Researcher: The target is an imelysin-like domain-containing protein: MILAALVGLLLVSNASFDPQLTAPMGLAAIQPGTQMSRHQKTAVLRPLIRSANDCVARAVAANPRFHKHEDAGEVNELIVVAMDACIDAMRAMISAHDRLFGEGSGEAFFMGPYLDVLPATVNKLVNDTTE

The starting nanobody, numbered sequentially, is: DVQLVESGGGSVQAGGSLRLSCAASGRISSTIIMAWFRQAPGKEREFVVAIALVIGLPSYADSVKGRFTISVDNAKDTVYLQMNSLKPEDTAVYYCAARTLSSPGRGNYDYWGLGTQVTVSS

Modelled complex:
Amino acid sequence: MILAALVGLLLVSNASFDPQLTAPMGLAAIQPGTQMSRHQKTAVLRPLIRSANDCVARAVAANPRFHKHEDAGEVNELIVVAMDACIDAMRAMISAHDRLFGEGSGEAFFMGPYLDVLPATVNKLVNDTTE
Amino acid sequence: DVQLVESGGGSVQAGGSLRLSCAASGRISSTIIMAWFRQAPGKEREFVVAIALVIGLPSYADSVKGRFTISVDNAKDTVYLQMNSLKPEDTAVYYCAARTLSSPGRGNYDYWGLGTQVTVSS
Repeated sequence: MILAALVGLLLVSNASFDPQLTAPMGLAAIQPGTQMSRHQKTAVLRPLIRSANDCVARAVAANPRFHKHEDAGEVNELIVVAMDACIDAMRAMISAHDRLFGEGSGEAFFMGPYLDVLPATVNKLVNDTTE
Repeated sequence: DVQLVESGGGSVQAGGSLRLSCAASGRISSTIIMAWFRQAPGKEREFVVAIALVIGLPSYADSVKGRFTISVDNAKDTVYLQMNSLKPEDTAVYYCAARTLSSPGRGNYDYWGLGTQVTVSS
């Protein structure tokens, strides 16, 4: 799916700055009655994905059991624990996805593409962060 | 590490109801999603419903929305599937599945039950 590619881009590329995302564009910024392009929808969603990922990475890095450069399996347990601290960010992302792509789409996105790449993204964020 | 045992299957007339249970045992601490799948004879296994355990949000296949309800009892490590308004096309073996973060993704489920038969007659 296209959103899987979006999540993959954020995870693989370490979420480089995208000039098209510098505008303070939210759902409210789009003109009423104008259908958004797929690109515009993706641009609205991308910062919410980043916010959820950053929340999880911060919670993992703050966990006393975390050690830099742990293998991915050990980090995964910390990610599951960290998700409890990030429910609001995850629900915001899911709700935005529903508004952009239709009711029910956000849950499927979360359980599929988002969770598929979350472990790699968090592992990279917590190990690439400078002290 | 996780063992899944389904129960509650059986035969029922169209329009009837059944409740499936999936008891999980073992190390479930890294499990993030519990799901139900079904497979009719000669067909590919198909997705029915999943629930993300942390956020408690389900995602249903279109064919079962409004008729099926998934729920979780964390105290018993048990997932339920309430199936209402059953149709003959719901006839299948129903499988419980669990996904952890350790798989590379793309909808892979790491643990599967042996399945329970549901038969809906006209």

Modeller: All structures and binding outcomes here are computed predictions, not experimental measurements.

Researcher: What happens when the binder changes serine 103 to asparagine and arginine 106 to asparagine?

Modeller: Predicted affinity rises, making this mutant the incumbent. In CDR3, Ser103 had no stable contact, whereas Asn103 rests against target Pro119 and Ala120. Position 106 still only grazes target Asp116, but the backbones of binder Gly105 and Gly107 now hydrogen-bond to that aspartate. The loop seems better seated, through either mutation or both.

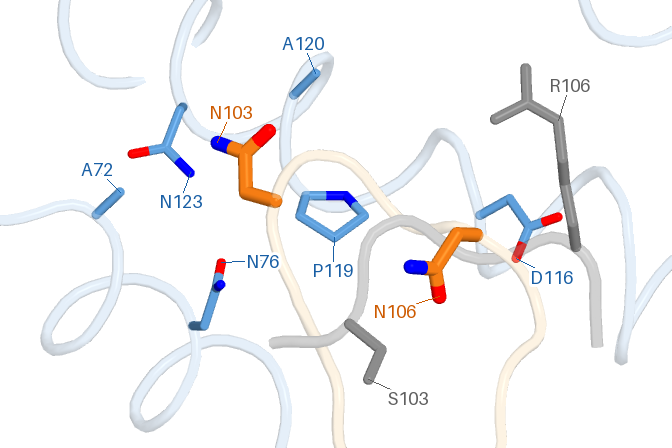
Serine 103 to asparagine and arginine 106 to asparagine near target Asp116, Pro119 and Ala120, with old side chains gray, new ones orange and target residues blue. These views use one predicted model apiece and draw its polar contacts as dashes; the discussion ignores those that don't recur across predictions.

Researcher: And alanine 50 to glycine with glycine 105 to tryptophan?

Modeller: This mutant is predicted to bind worse. Position 50, in CDR2, skims target Met111 either way. Trp105 loses glycine's backbone bond to target Asp116, and binder Asn103 leaves target Pro119. The loop may need glycine's flexibility.

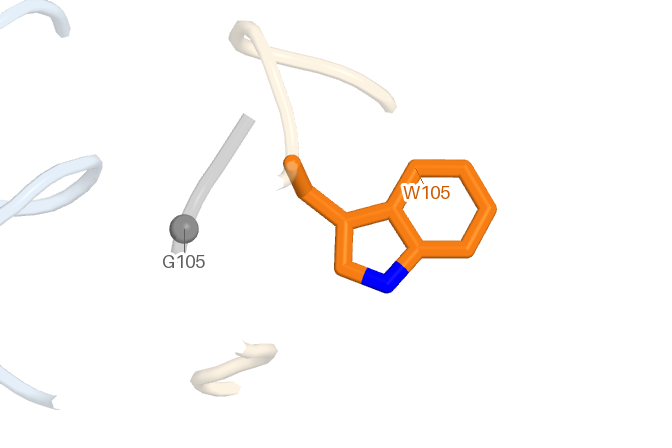
Glycine 105 to tryptophan, with no target residue near enough to draw.

Researcher: What about isoleucine 55 to arginine with glycine 105 to lysine?

Modeller: Predicted affinity falls sharply. In CDR2, Arg55 keeps target Ile87 and the backbone bond to Arg91 but loses Phe110. Lys105 gives up the bond to target Asp116, and packing thins elsewhere. Charge beside a hydrophobic patch and a loosened CDR3 could both contribute.

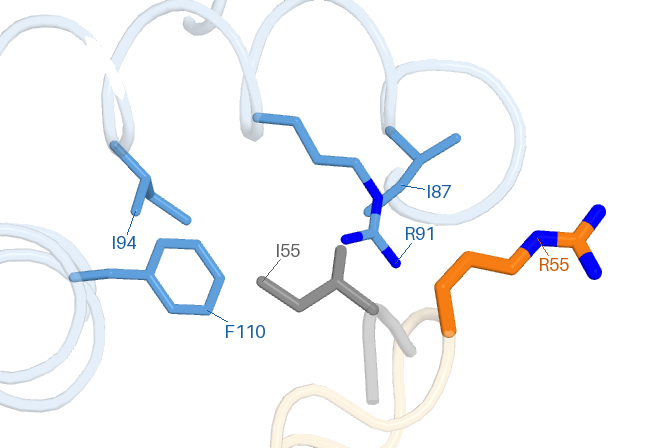
Isoleucine 55 to arginine near target Ile87, Arg91 and Phe110.

Researcher: Isoleucine 33 to threonine with alanine 52 to isoleucine?

Modeller: The result is a poorer predicted binder. In CDR1, the smaller Thr33 holds target Met111 but loses Leu115, while Ile52 in CDR2 meets target Phe110 and Met111 as alanine did. Binder Asn103 also leaves target Pro119, and new packing elsewhere apparently cannot compensate.

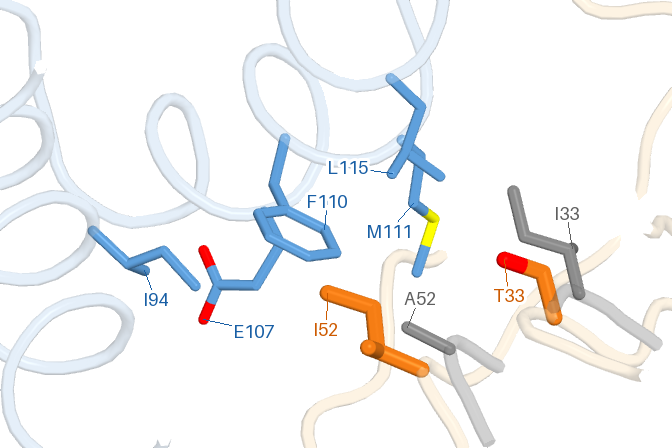
Isoleucine 33 to threonine and alanine 52 to isoleucine near target Phe110, Met111 and Leu115.

Researcher: How does serine 30 to threonine fare?

Modeller: It is predicted to bind better and becomes the incumbent. Ser30, in CDR1, only brushed target Val80; threonine lies against target Asn76 and Glu77, and binder Leu101 regains a backbone hydrogen bond to that asparagine. The added methyl probably improves the fit while preserving a hydroxyl suited to polar neighbours.

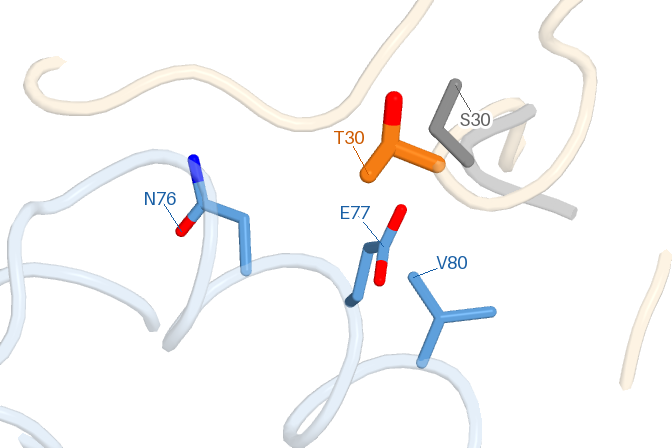
Serine 30 to threonine near target Asn76, Glu77 and Val80.

Researcher: Isoleucine 51 to threonine with asparagine 103 to aspartate?

Modeller: Predicted affinity falls. Position 51, in CDR2, still grazes target Met111, and Asp103 keeps target Pro119 and Ala120. Binder Ser59 slips off target Met111, but the contacts otherwise explain little.

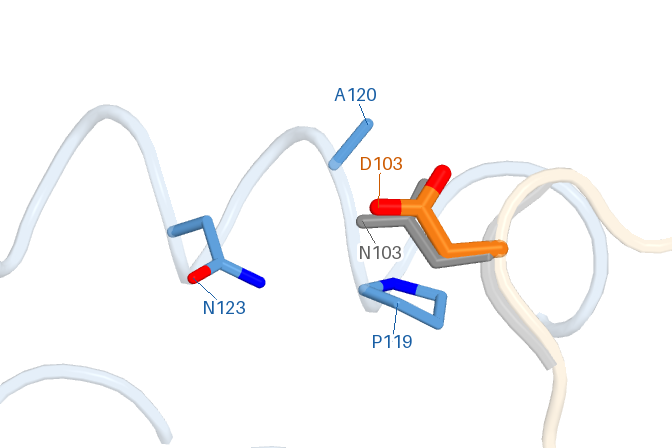
Asparagine 103 to aspartate near target Pro119, Ala120 and Asn123.

Researcher: What about isoleucine 55 to leucine with arginine 99 to lysine?

Modeller: Together they make a poorer predicted binder. Leu55 adds packing against target Met90 and Arg91. In CDR3, however, Lys99 loses arginine's salt bridge to target Asp116 and hydrogen bond to the Met111 backbone. Binder Leu101 and Asn103 also shed contacts, suggesting a shifted loop.

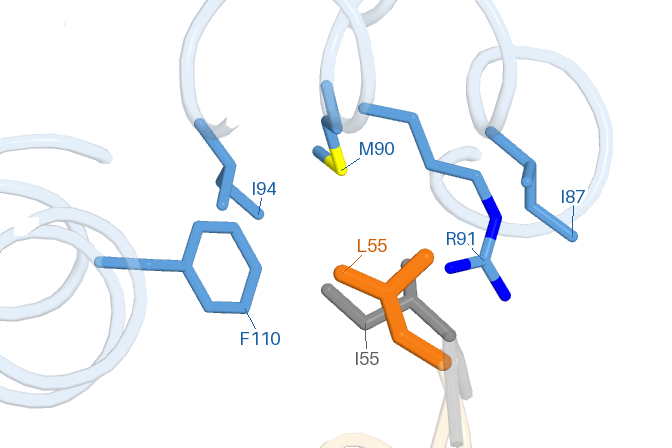
Isoleucine 55 to leucine near target Ile87, Met90, Arg91 and Phe110.

Researcher: Serine 59 to valine with leucine 101 to glutamate?

Modeller: This mutant is predicted to bind far worse. Ser59, in CDR2, lay against target Glu107 and Met111, and Leu101, in CDR3, against target Asn76, Ile79, Val80 and Pro119. The mutant cannot be placed reliably, so its contacts are unknown. Burying charge in leucine's largely hydrophobic site is a plausible cause.

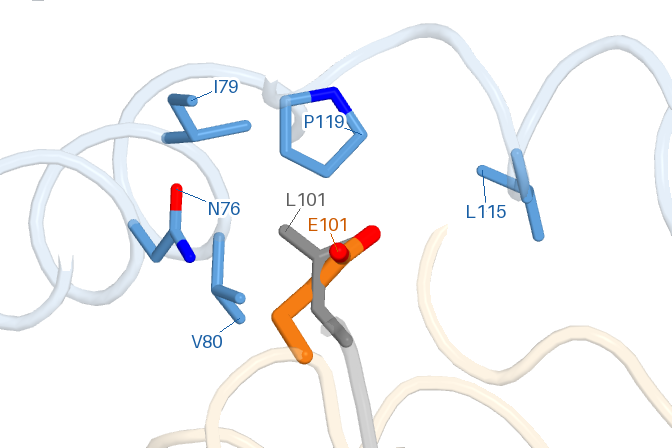
Leucine 101 to glutamate, with target Asn76, Ile79, Val80 and Pro119.

Researcher: And asparagine 108 to leucine?

Modeller: Predicted affinity is essentially unchanged, so the incumbent stays. Neither side chain at this CDR3 position makes lasting contact with the target.

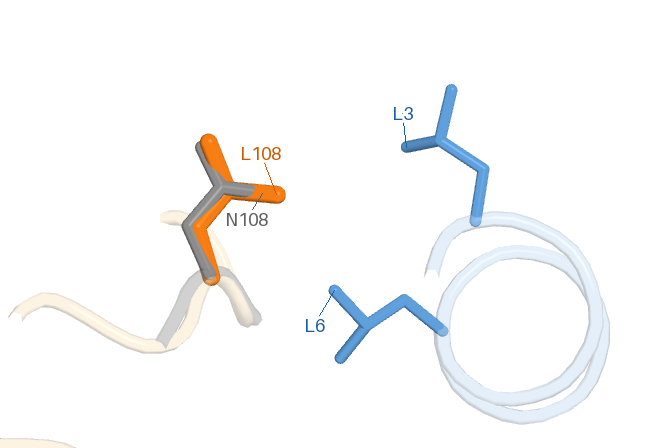
Asparagine 108 to leucine, with target Leu3 and Leu6.

Researcher: Leucine 101 to asparagine with asparagine 103 to valine?

Modeller: Predicted affinity falls. Asn101 adds a hydrogen bond to the backbone of target Asn76 but abandons Ile79, Val80 and Pro119. Val103 leaves target Pro119 and Ala120, merely skimming Ala72 and Asn76. The polar bond seems a poor exchange for that packing.

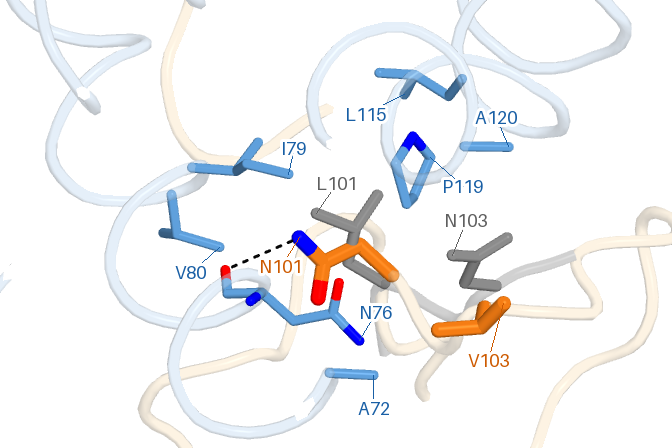
Leucine 101 to asparagine and asparagine 103 to valine near target Asn76, Val80 and Pro119.

Researcher: How about isoleucine 32 to valine with arginine 99 to lysine?

Modeller: The mutant is predicted to bind about as well, and is not kept. Val32, in CDR1, meets target Leu115 as isoleucine did. This time Lys99 preserves the salt bridge to target Asp116 and the bond to Met111, so lysine can apparently fill arginine's role.

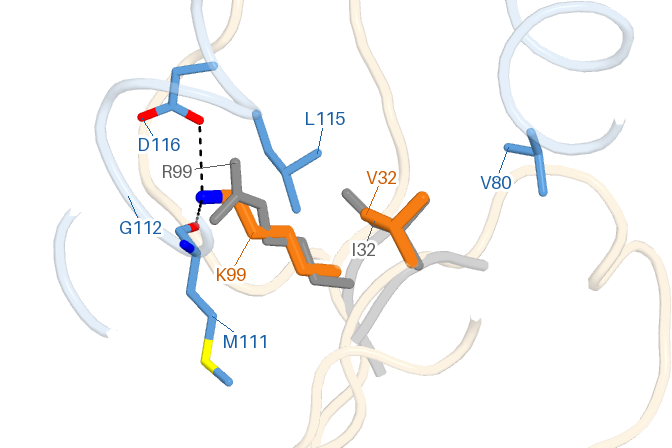
Isoleucine 32 to valine and arginine 99 to lysine near target Met111, Leu115 and Asp116.

Researcher: And isoleucine 32 to valine alone?

Modeller: Predicted affinity holds level, and the incumbent stands. Contact with target Leu115 survives the shorter side chain. Valine therefore seems not to have masked a cost of Lys99, so the earlier loss with Leu55 probably reflects that leucine or the combination.

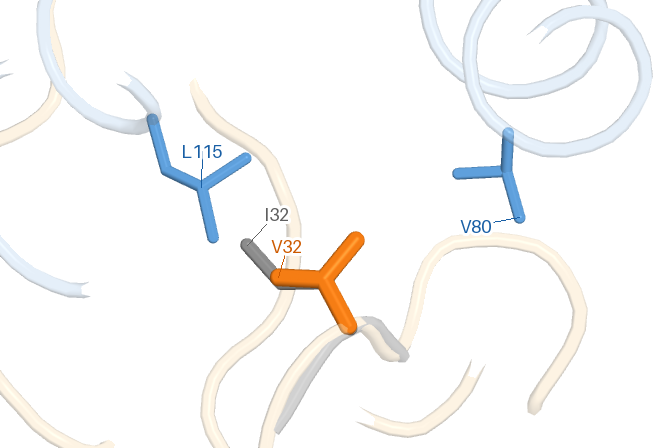
Isoleucine 32 to valine near target Val80 and Leu115.

Researcher: Serine 102 to threonine?

Modeller: It is a comparable predicted binder and is not adopted. Either residue at this CDR3 position only brushes target Asn76, Asp116 and Pro119, seemingly leaving the methyl little to do.

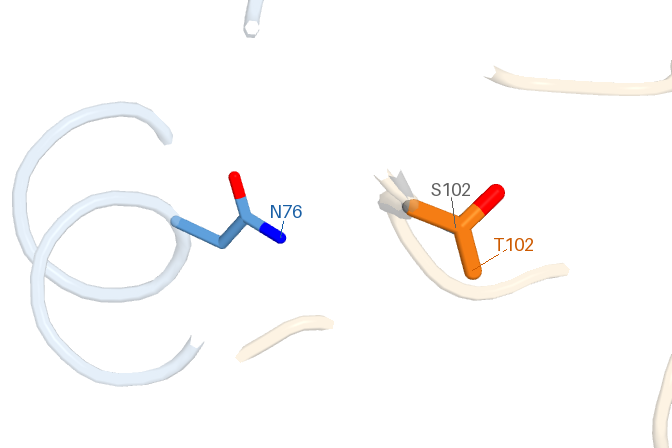
Serine 102 to threonine near target Asn76.

Researcher: What does serine 59 to lysine do?

Modeller: Predicted affinity hardly moves, so serine stays. Lysine keeps target Glu107 and Met111 and reaches Ala108, but forms no salt bridge, and binder Ala52 loses target Met111. These changes may cancel.

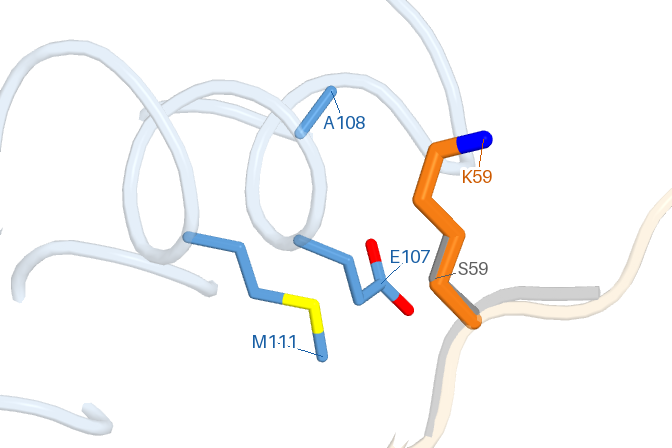
Serine 59 to lysine near target Glu107, Ala108 and Met111.

Researcher: Isoleucine 33 to asparagine?

Modeller: That mutant is predicted to bind worse. Asn33 stays against target Met111 and hydrogen-bonds to its backbone, but loses Leu115, as Thr33 did. Both results suggest this position needs a hydrophobic side chain spanning the methionine and leucine.

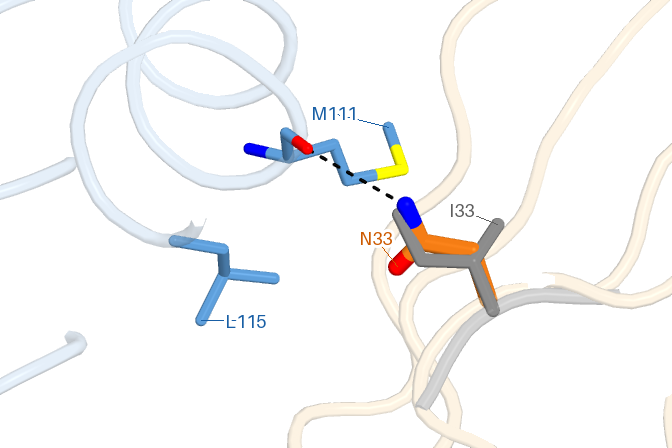
Isoleucine 33 to asparagine near target Met111 and Leu115.

Researcher: Leucine 57 to arginine with asparagine 103 to tryptophan?

Modeller: Predicted affinity falls. In CDR2, Arg57 gains a salt bridge to target Glu107 and a hydrogen bond to Ser95, but forfeits Ile94 and Phe110. Trp103 keeps asparagine's partners, while binder Ile55 loses target Ile87 amid other shifts. The polar gains may not repay the lost hydrophobic packing, though tryptophan could share the blame.

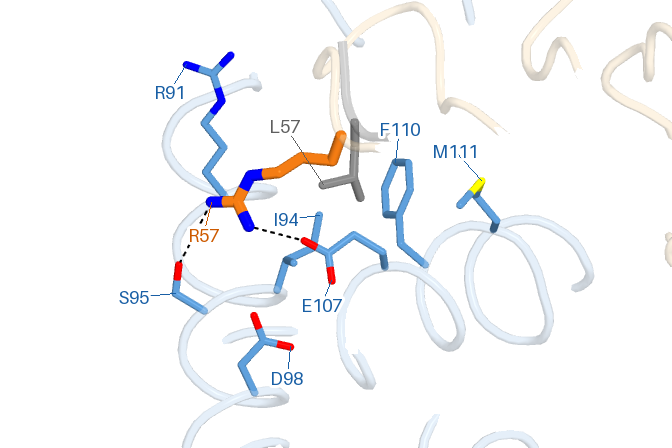
Leucine 57 to arginine near target Ile94, Ser95, Glu107 and Phe110.

Researcher: And serine 29 to aspartate with asparagine 103 to aspartate?

Modeller: This is a poorer predicted binder. In CDR1, Ser29 hydrogen-bonded to target Glu77; aspartate instead brings a like charge alongside, probably repelling it. Asp103 retains its packing, yet both mutants carrying it do worse, so it may contribute.

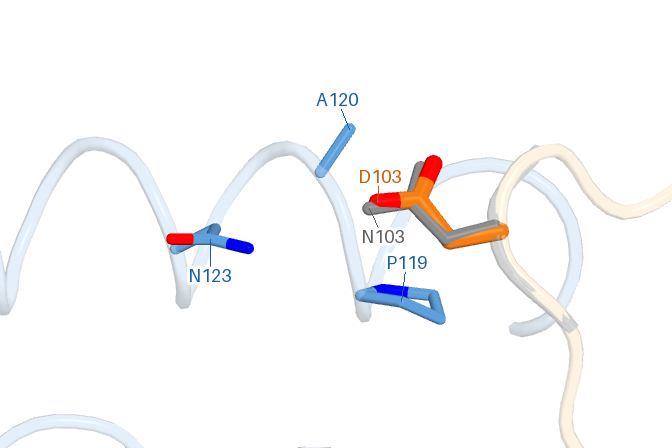
Asparagine 103 to aspartate near target Pro119, Ala120 and Asn123.

Researcher: Leucine 101 to valine?

Modeller: Predicted affinity falls. Valine keeps the backbone bond to target Asn76 and touches Asn76, Val80 and Pro119, but no longer reaches Ile79. Length appears to matter here as well as hydrophobicity.

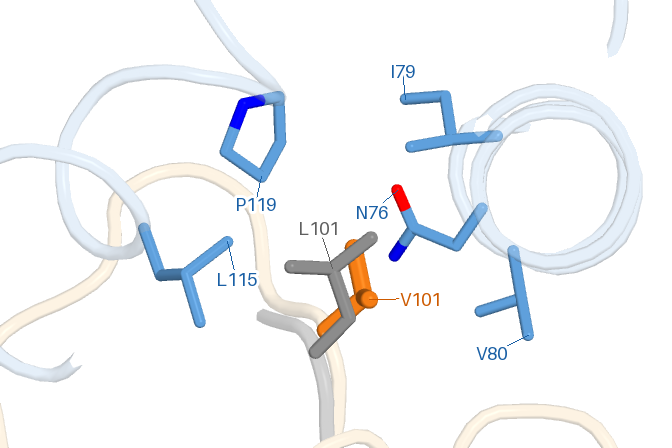
Leucine 101 to valine near target Asn76, Ile79, Val80 and Pro119.

Researcher: Which design is best overall?

Modeller: The incumbent, carrying serine 30 to threonine, serine 103 to asparagine and arginine 106 to asparagine. It is predicted to bind far better than the start, with a confidently modelled interface.

Its sequence is: DVQLVESGGGSVQAGGSLRLSCAASGRISTTIIMAWFRQAPGKEREFVVAIALVIGLPSYADSVKGRFTISVDNAKDTVYLQMNSLKPEDTAVYYCAARTLSNPGNGNYDYWGLGTQVTVSS

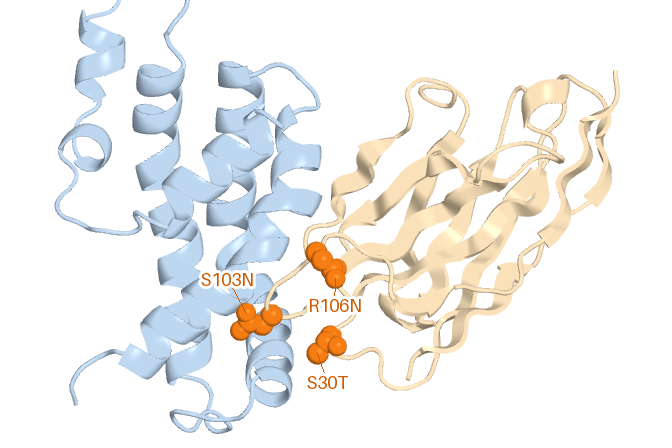
The final complex, target pale blue and binder pale orange, with side chains that differ from the start as orange spheres.

Researcher: What does this target want from a binder?

Modeller: The predictions favor hydrophobic side chains against its helices: binder Ile33 on target Met111 and Leu115, binder Ile55 and Leu57 around target Phe110, and binder Leu101 reaching target Ile79.

Around that core, they favor a positive residue at binder position 99 and glycine at 105, both engaging target Asp116. Modest, neutral polar residues suit the edges: binder Ser29 and Thr30 beside target Glu77, and binder Asn103 on target Pro119 and Ala120. Binder positions 32, 102 and 108 tolerate the mutations tried, and 59 accepts lysine, all without gain.

They argue against shortening binder Leu101 or making Ile33 polar. Less certainly, since the evidence comes from paired mutations, they disfavor charge in the hydrophobic core, bulk at binder position 105, and acidic residues at 29 or 103.